Scientist: The target is an HK97 gp10 family phage protein from Nitrospirillum amazonense: MSFDADIAKWVAKAKGNIDKAVREVAVEVATRVVERTPVDTGAARGNWRADARGFTVRPTGRLDPDGADTIAHITEAVGGMKAGDLIYITNSSAYILDLEHGSSKQAPSGMVSVTVQEFAAIAQQAAQKVAK

The starting antibody Fv, with heavy (HC) and light (LC) chains each numbered sequentially, is: VH: EVQLVESGGGLVQPGGSLRLSCAASGFTSTYGPTHWVRQAPGKGLEWVASIRPLLDFTYYADSVKGRFTISADTSKNTAYLQMNSLRAEDTAVYYCARGALGQYFAYWGQGTLVTVSS VL: DIQMTQSPSSLSASVGDRVTITCRASQSISTRLAWYQQKPGKAPKLLIYSASNLQSGVPSRFSGSRSGTDFTLTISSLQPEDFATYYCQQSNSYPYTFGQGTKVEIK

Computed backbone of the complex, before any changes:
């Protein structure tokens, strides 16, 4: 077995671990945003999506009061994500900004702004997992 | 009706192995994260492991890392906890739990008892 | 690891009393706090998620609040069925950790 083959195997593993960490951060951020989104019919929660090439204003049409199906769709969308990729986590509901600004008692401080405050901790956990 | 059912508990000697199963039914999604939480006799709750199945993100408590492996079969809507190198301090009721949104345990099974004793 | 410290360890109260249980996190956990109720021989039941959101099917006499790293579960008017042990749990950072529990006994 050649030394070159051993190094290439190690490099490929290191790249895969970093890409998985980026996907993990994306899924965790999306989960917290969906979790914080107020629930009535589940339309607002269901309208979260992830996109790699830009974003769409088209609604998902999903009613998802639990949020589990929405997170599954987002997880699939980020499954090909690599370190350095740009990902958009968006919601095109007509009233999403009202919800972000506290129109519902379920999220008086919003969804995105609170989750952004948690980002450093989310990223640190994922980075420590890769370093191990 | 949403239901989680654990199985696979029993009596085992120190150093032995057991595989716990968590069968889910009635959920609208088979991709929800699954958690294992244990409770030693007369003690409080301790988180053990979690899995998000689609990309197989797995998480372990330090006390079980390297000895326990969590996995999922989404086609059977079932999660597993493979427990190796068991110790007396692993004696507990093991609950599986599912959070629709990940990290809050909205659904729990009835628990399965694992006893590790000579 | 984030330690969750509950107080009191136990309490006795009468039906109709207002009951308050406190949980303190050893560092910031944002709003990532849940409250569970557990009755003897039964699995825990989720009461409150995200510090203050009432889980579906949970009576409105239960409420949760946050001040910094201090979290409070309140039962506004204790009922006979509220005799149980209560746990807080953080989900901001792995490992997820529970408080040690608070046993509520009815006088």

Colleague: All structures and outcomes here are computed predictions, not measurements.

Scientist: HC Tyr104 rests against target Glu35, and LC Ser93 grazes target Gln125. Would HC Tyr104→Arg/LC Ser93→Ala loosen the binder's grip?

Colleague: No, its predicted grip stays about the same, so the starting design stands. The arginine forms a salt bridge with target Glu35 but sits near target Arg45, so attraction and repulsion may cancel.

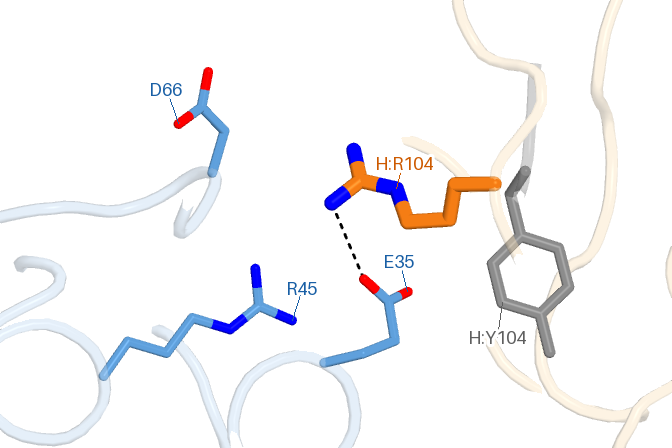
HC Tyr104→Arg, with the old side chain gray, the new one orange, and target Glu35, Arg45 and Asp66 blue. Dashes in these pictures mark polar contacts in a single prediction; the text follows the consensus of the predictions, so the two can differ.

Scientist: Say we engineer HC Tyr31→Ser/HC Tyr59→Asn/LC Ser30→Arg/LC Arg32→Phe. The old residues meet target Ala72, Glu24, Glu118 and Glu35, respectively. Gain, loss, or no real change?

Colleague: A large predicted loss. The binder cannot be placed reliably, so its new contacts are unknown. Removing the tyrosine rings and the salt bridge to target Glu35 could each contribute.

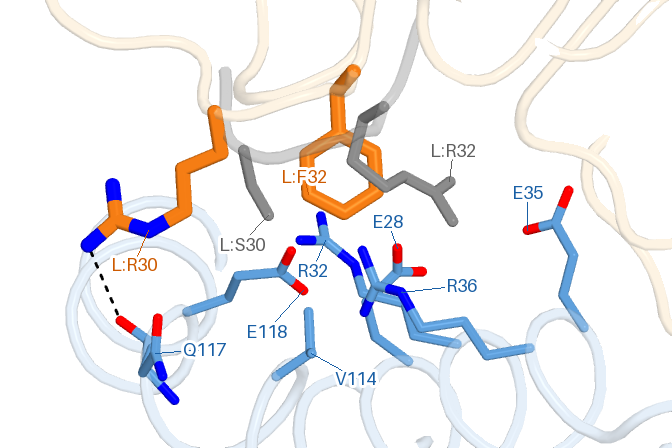
LC Arg32→Phe/LC Ser30→Arg, with target Glu28, Arg32, Glu35, Arg36 and Glu118.

Scientist: HC Ala100 touches target Asp66, and the LC Tyr94 backbone hydrogen-bonds to target Gln125. Tell me whether HC Ala100→His/LC Tyr94→Thr affects binding.

Colleague: It seems to: predicted binding weakens. The histidine hydrogen-bonds to target Asp66 and the threonine to target Lys129. Those gains may be outweighed by lost packing on target Ala72 and a broken salt bridge between HC Arg52 and target Glu28.

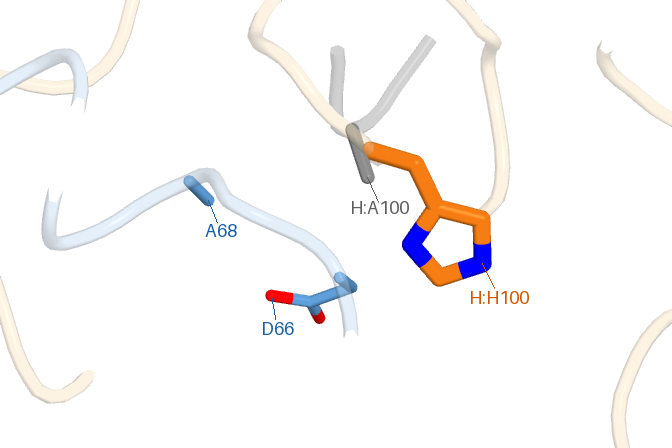
HC Ala100→His, with target Asp66 and Ala68.

Scientist: HC Leu54 lies against target Ala72 and Thr75, while LC Ser93 hardly reaches target Gln125. True or false: HC Leu54→Phe/LC Ser93→Leu would favor binding.

Colleague: True, as modelled, and this becomes the best design so far. The phenylalanine covers target Thr75 and Glu76, and the leucine reaches target Ala121 and Gln125. Larger nonpolar side chains probably bury more helix surface, though either replacement could be responsible.

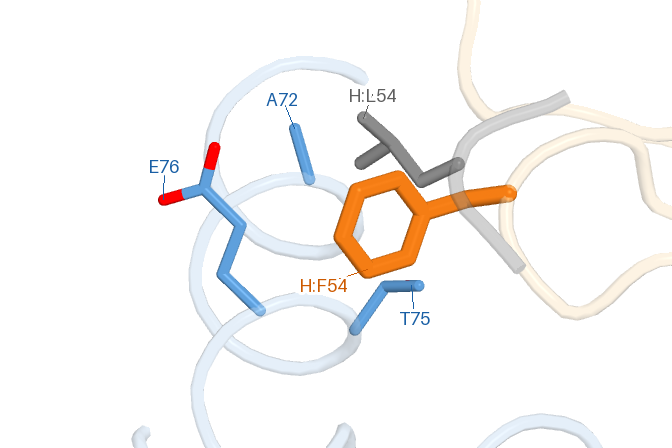
HC Leu54→Phe, with target Ala72, Thr75 and Glu76.

Scientist: Should I expect HC Phe54→Ala/HC Leu101→Gly/HC Tyr104→Ala/LC Ser30→Asn to boost binding? The old residues' partners include target Thr75, Val34, Glu35 and Glu118, respectively.

Colleague: No, expect little change, and none is kept. Side-chain packing shrinks, but the HC Gly101 and HC Ala104 backbones hydrogen-bond to target Asp66 and Glu35, and LC Asn30 to the target Val114 backbone. Those bonds may compensate.

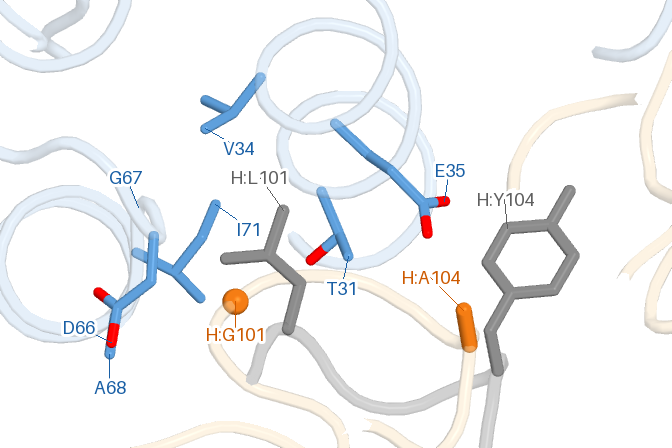
HC Leu101→Gly/HC Tyr104→Ala, with target Val34, Glu35, Asp66 and Gly67.

Scientist: HC Phe54 covers target Thr75 and Glu76, and HC Thr58 hydrogen-bonds to target Lys129. Would ordering HC Phe54→Leu/HC Thr58→Tyr give me a better binder?

Colleague: No, a roughly equivalent one is predicted, so neither is adopted. The leucine still touches target Thr75, while the tyrosine keeps a backbone bond to target Lys129 and leans against it. The ring at HC 54 seems dispensable here, unless the tyrosine masks its loss.

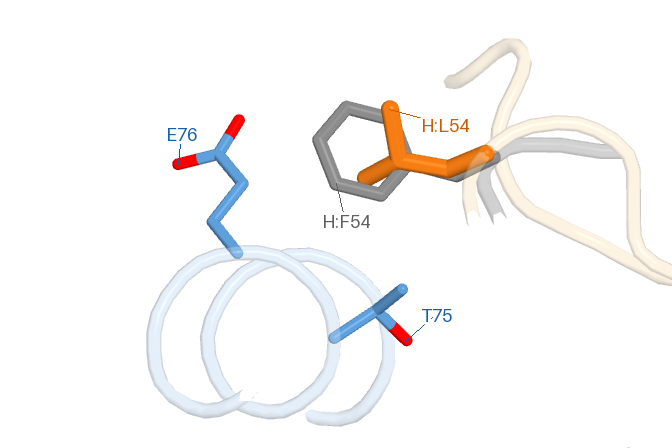
HC Phe54→Leu, with target Thr75 and Glu76.

Scientist: HC Phe57 nestles among target Lys20, Ala21, Glu24, Ala126, Lys129 and Val130, and LC Tyr94 bonds to target Gln125. Would the HC Phe57→Pro/LC Tyr94→Ser variant lose grip?

Colleague: Yes, its predicted grip loosens greatly. The serine preserves the backbone bond, but the proline reaches only target Glu24. Losing a ring wedged between helices is the likelier cause, and proline may also distort the loop.

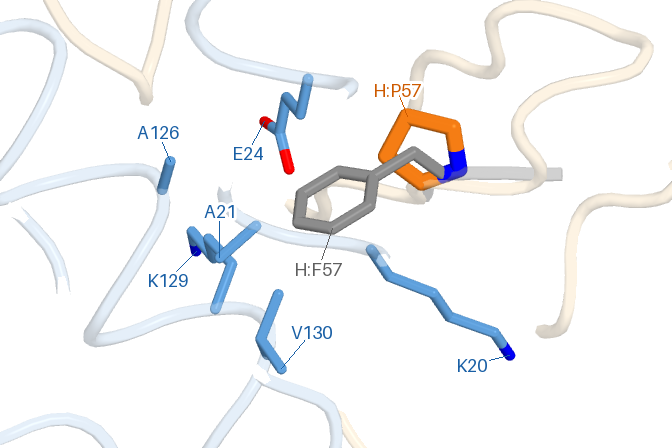
HC Phe57→Pro, with target Lys20, Glu24, Ala126, Lys129 and Val130.

Scientist: HC Leu101 contacts target Val34, Glu35, Asp66 and Gly67, and LC Ser91 skims target Arg32. True or false: relative to the best design so far, HC Leu101→Pro/LC Ser91→Gly would favor binding.

Colleague: True in the prediction, and both carry forward. The proline rests only on target Glu35 and the glycine adds no contact, but the HC Gln103 backbone now bonds to target Glu35, and HC Tyr107 to target Asp66. Altered loop shape may position these neighbors better.

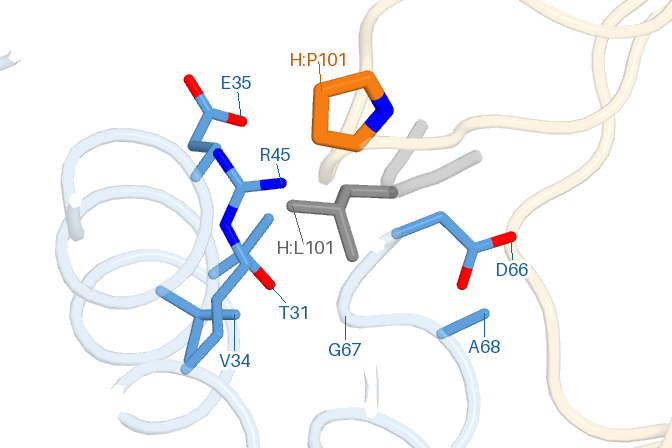
HC Leu101→Pro, with target Val34, Glu35, Asp66 and Gly67.

Scientist: HC Tyr31 lies on target Ala72 and Glu76, and HC Gln103 hydrogen-bonds to target Glu28 and Glu35. Tell me whether HC Tyr31→Arg/HC Gln103→Lys affects binding.

Colleague: It seems to: modelled binding weakens. The arginine gains a salt bridge to target Glu76, but the lysine finds no stable partner. Even near glutamates, positive charge apparently need not make up for well-placed hydrogen bonds.

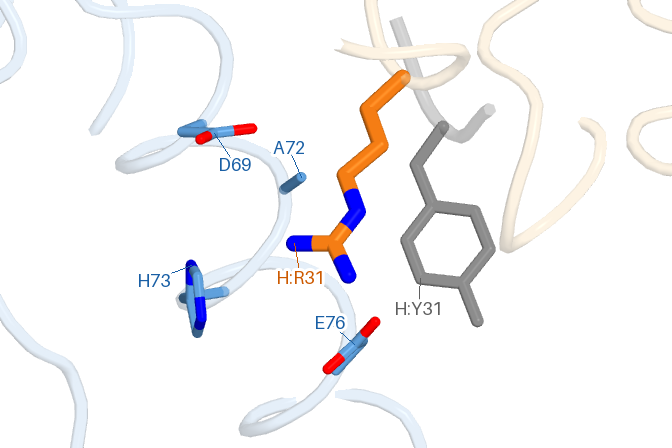
HC Tyr31→Arg, with target Ala72 and Glu76.

Scientist: HC Phe54 now touches target Thr75, and HC Pro101 target Glu35. True or false: HC Phe54→Ala/HC Pro101→Gly would favor binding.

Colleague: False; it is predicted to disfavor binding. Both small residues merely brush the target, and HC Gln103 loses its backbone bond. Both were tolerated in an earlier step, so the cost may reflect losing proline's rigidity or lacking that step's other replacements.

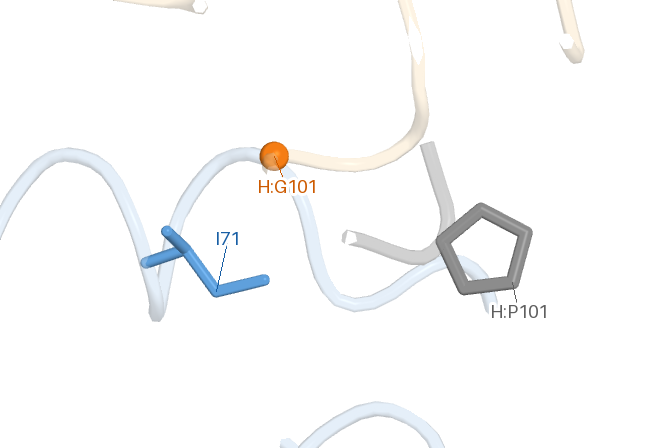
HC Pro101→Gly, with target Ile71 and the old binder laid onto the new pose.

Scientist: With HC Pro101 against target Glu35, and LC Leu93 against target Ala121 and Gln125, should I expect HC Pro101→Leu/LC Leu93→Ser to boost binding?

Colleague: No, expect a steep decline. The restored leucine touches target Glu35 and Gly67, while the serine makes no lasting contact. This suggests that the proline's shape, the packing at LC 93, or both matter considerably.

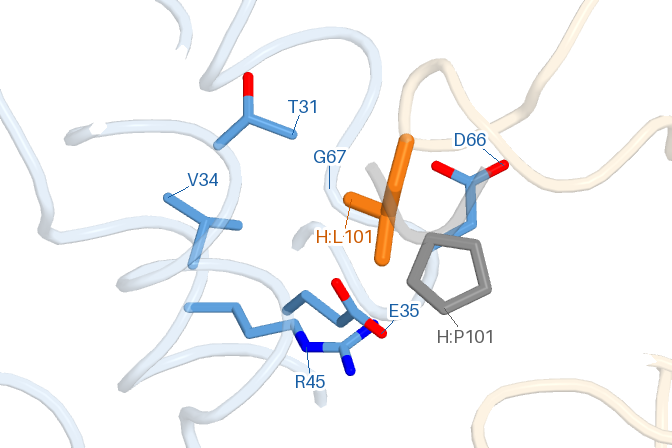
HC Pro101→Leu, with target Glu35, Asp66 and Gly67.

Scientist: Would ordering HC Ser29→Leu/HC Pro33→Ser/HC Leu55→Ile/LC Ile29→Val give me a better binder? HC Leu55 meets target Arg23, Val27 and Thr75, HC Ser29 grazes target Ala72, and the others have no regular partner.

Colleague: Yes, a better binder is predicted, and it becomes the best design so far. Of the new residues, only the isoleucine engages, against target Arg23, Glu24 and Val27. HC Asp56 gains a salt bridge to target Lys20, and HC Tyr31 a backbone bond to target Thr75. The loops may settle better, though no single replacement can take the credit.

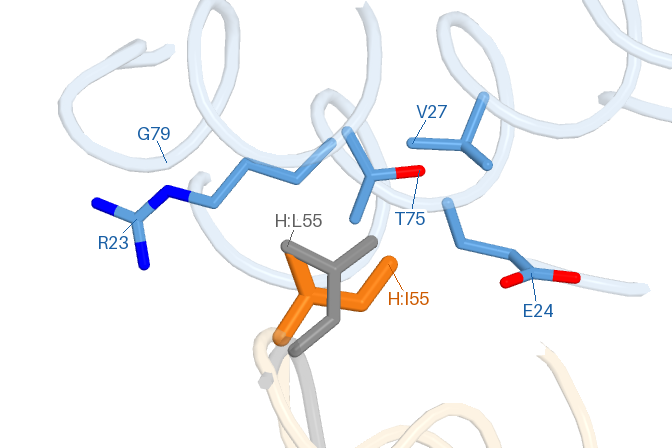
HC Leu55→Ile, with target Arg23, Glu24, Val27 and Thr75.

Scientist: HC Tyr31 spans target Ala72, Thr75 and Glu76, and LC Ser30 hydrogen-bonds to target Arg36 and Glu118. Would HC Tyr31→Leu/LC Ser30→Thr loosen the grip?

Colleague: No, the computed grip stays much the same, and neither is kept. Hydrogen bonds to target Glu76 and Arg36 disappear, but the leucine preserves the packing and the threonine still bonds to target Glu118, which apparently suffices.

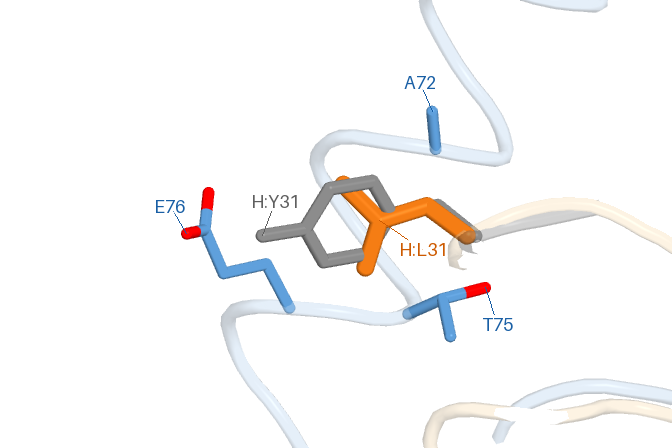
HC Tyr31→Leu, with target Ala72, Thr75 and Glu76.

Scientist: HC Thr58 bonds to target Lys129, and LC Arg32 pairs with target Glu28 and Glu35. Say we engineer HC Thr58→Glu/LC Arg32→Lys. Gain, loss, or no real change?

Colleague: No real change is predicted, so the design stays put. The glutamate keeps the backbone bond to target Lys129, and the lysine keeps the salt bridge to target Glu35, probably preserving what matters at each site.

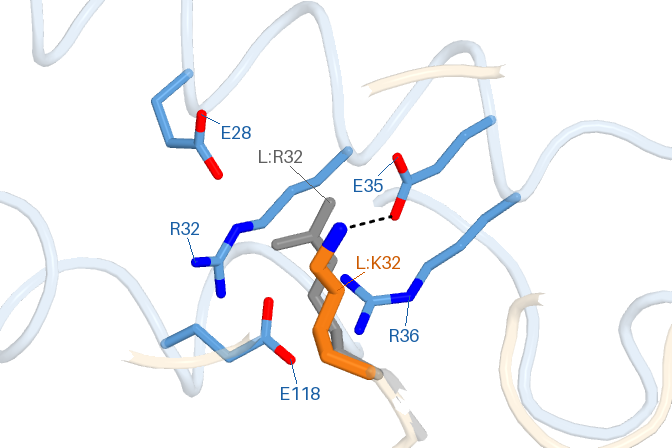
LC Arg32→Lys, with target Glu28, Arg32 and Glu35.

Scientist: HC Phe54 covers target Thr75, Glu76 and Gly79, and LC Tyr94 retains its backbone bond to target Gln125. Tell me whether HC Phe54→Tyr/LC Tyr94→Phe affects binding.

Colleague: It doesn't appear to in the prediction, and neither carries forward. The contacts are unchanged, suggesting that a hydroxyl matters little on either ring.

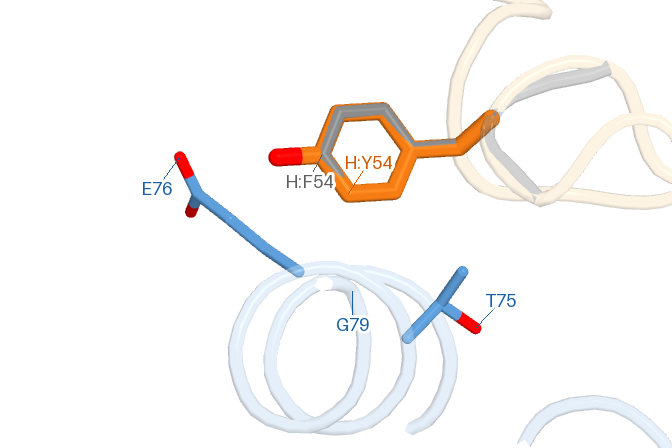
HC Phe54→Tyr, with target Thr75, Glu76 and Gly79.

Scientist: HC Arg52 forms salt bridges with target Glu24 and Glu28 and hydrogen-bonds to target Thr31, while LC Tyr94 holds target Gln125. True or false: HC Arg52→Gln/LC Tyr94→Val would favor binding.

Colleague: False; predicted binding declines. The valine keeps the backbone bond, but the glutamine only skims target Val27 and Thr75. Losing a long, charged side chain between the glutamates is the likely cost.

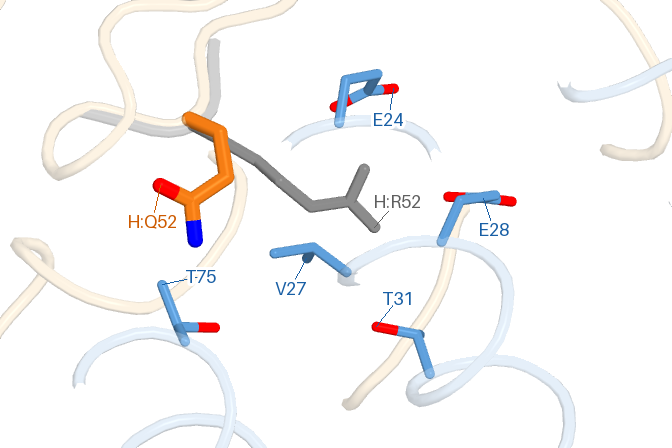
HC Arg52→Gln, with target Glu24, Val27, Glu28 and Thr31.

Scientist: Should I expect HC Tyr31→Trp/HC Tyr107→Gly/LC Ser30→Leu/LC Arg32→Leu to boost binding? In order, the old residues cover target Thr75, graze target Asp66, bond to target Arg36 and Glu118, and pair with target Glu28 and Glu35.

Colleague: No, expect a large decline. The tryptophan lies on target Ala72 and Glu76, and the glycine is out of contact. Both leucines touch the target but cannot supply the old hydrogen bonds and salt bridges. They probably suit this charged patch poorly, though the step doesn't isolate them.

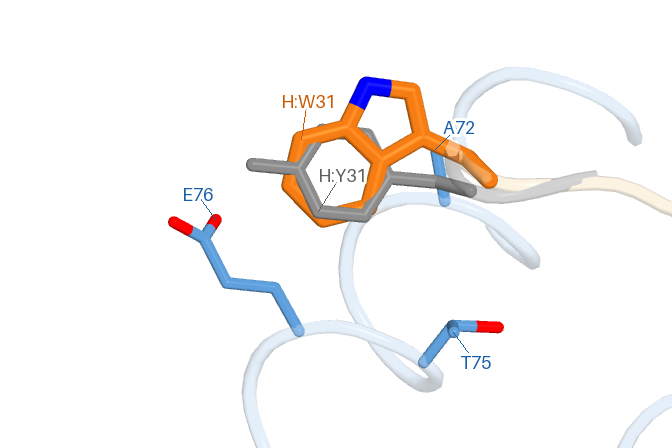
HC Tyr31→Trp, with target Ala72, Thr75 and Glu76.

Scientist: Which design is best overall?

Colleague: The one carrying HC Ser29→Leu/HC Pro33→Ser/HC Leu54→Phe/HC Leu55→Ile/HC Leu101→Pro/LC Ile29→Val/LC Ser91→Gly/LC Ser93→Leu. Its interface is confidently modelled, and it is predicted to bind far better than the start.

Its sequence is: VH: EVQLVESGGGLVQPGGSLRLSCAASGFTLTYGSTHWVRQAPGKGLEWVASIRPFIDFTYYADSVKGRFTISADTSKNTAYLQMNSLRAEDTAVYYCARGAPGQYFAYWGQGTLVTVSS VL: DIQMTQSPSSLSASVGDRVTITCRASQSVSTRLAWYQQKPGKAPKLLIYSASNLQSGVPSRFSGSRSGTDFTLTISSLQPEDFATYYCQQGNLYPYTFGQGTKVEIK

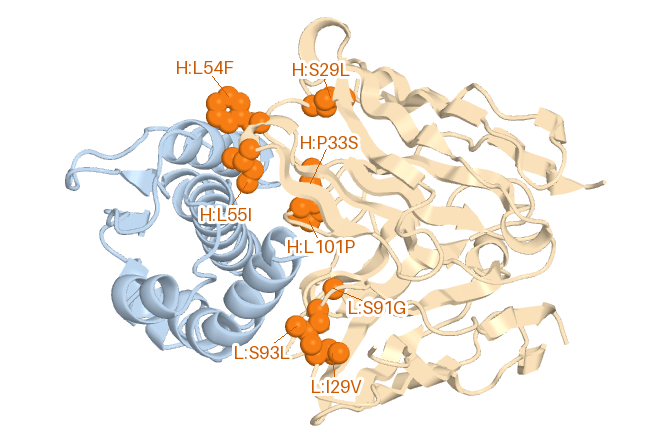
The final complex, with the target pale blue, the binder pale orange, and side chains that differ from the start as orange spheres.

Scientist: What does this target want from a binder?

Colleague: Replacements came in groups, so individual roles are inferred. The predictions favor positive side chains at HC 52 and LC 32, facing the helix that bears target Glu24, Glu28 and Glu35. They also favor hydrogen bonding from HC Gln103 and a small polar residue at LC 30, beside target Glu118.

Around these, they favor nonpolar packing: HC Phe57 between helices, HC Ile55 on target Val27, LC Leu93 on target Gln125, and a ring or leucine at HC 31 and HC 54, near target Thr75. HC Pro101 with LC Gly91 seems to help through loop shape. HC 58 and LC 94 keep their backbone bonds with varied side chains.

The predictions argue against stripping the ring from HC 57, neutralizing HC 52 or LC 32, and giving up established contacts merely to add a charge or hydrogen bond.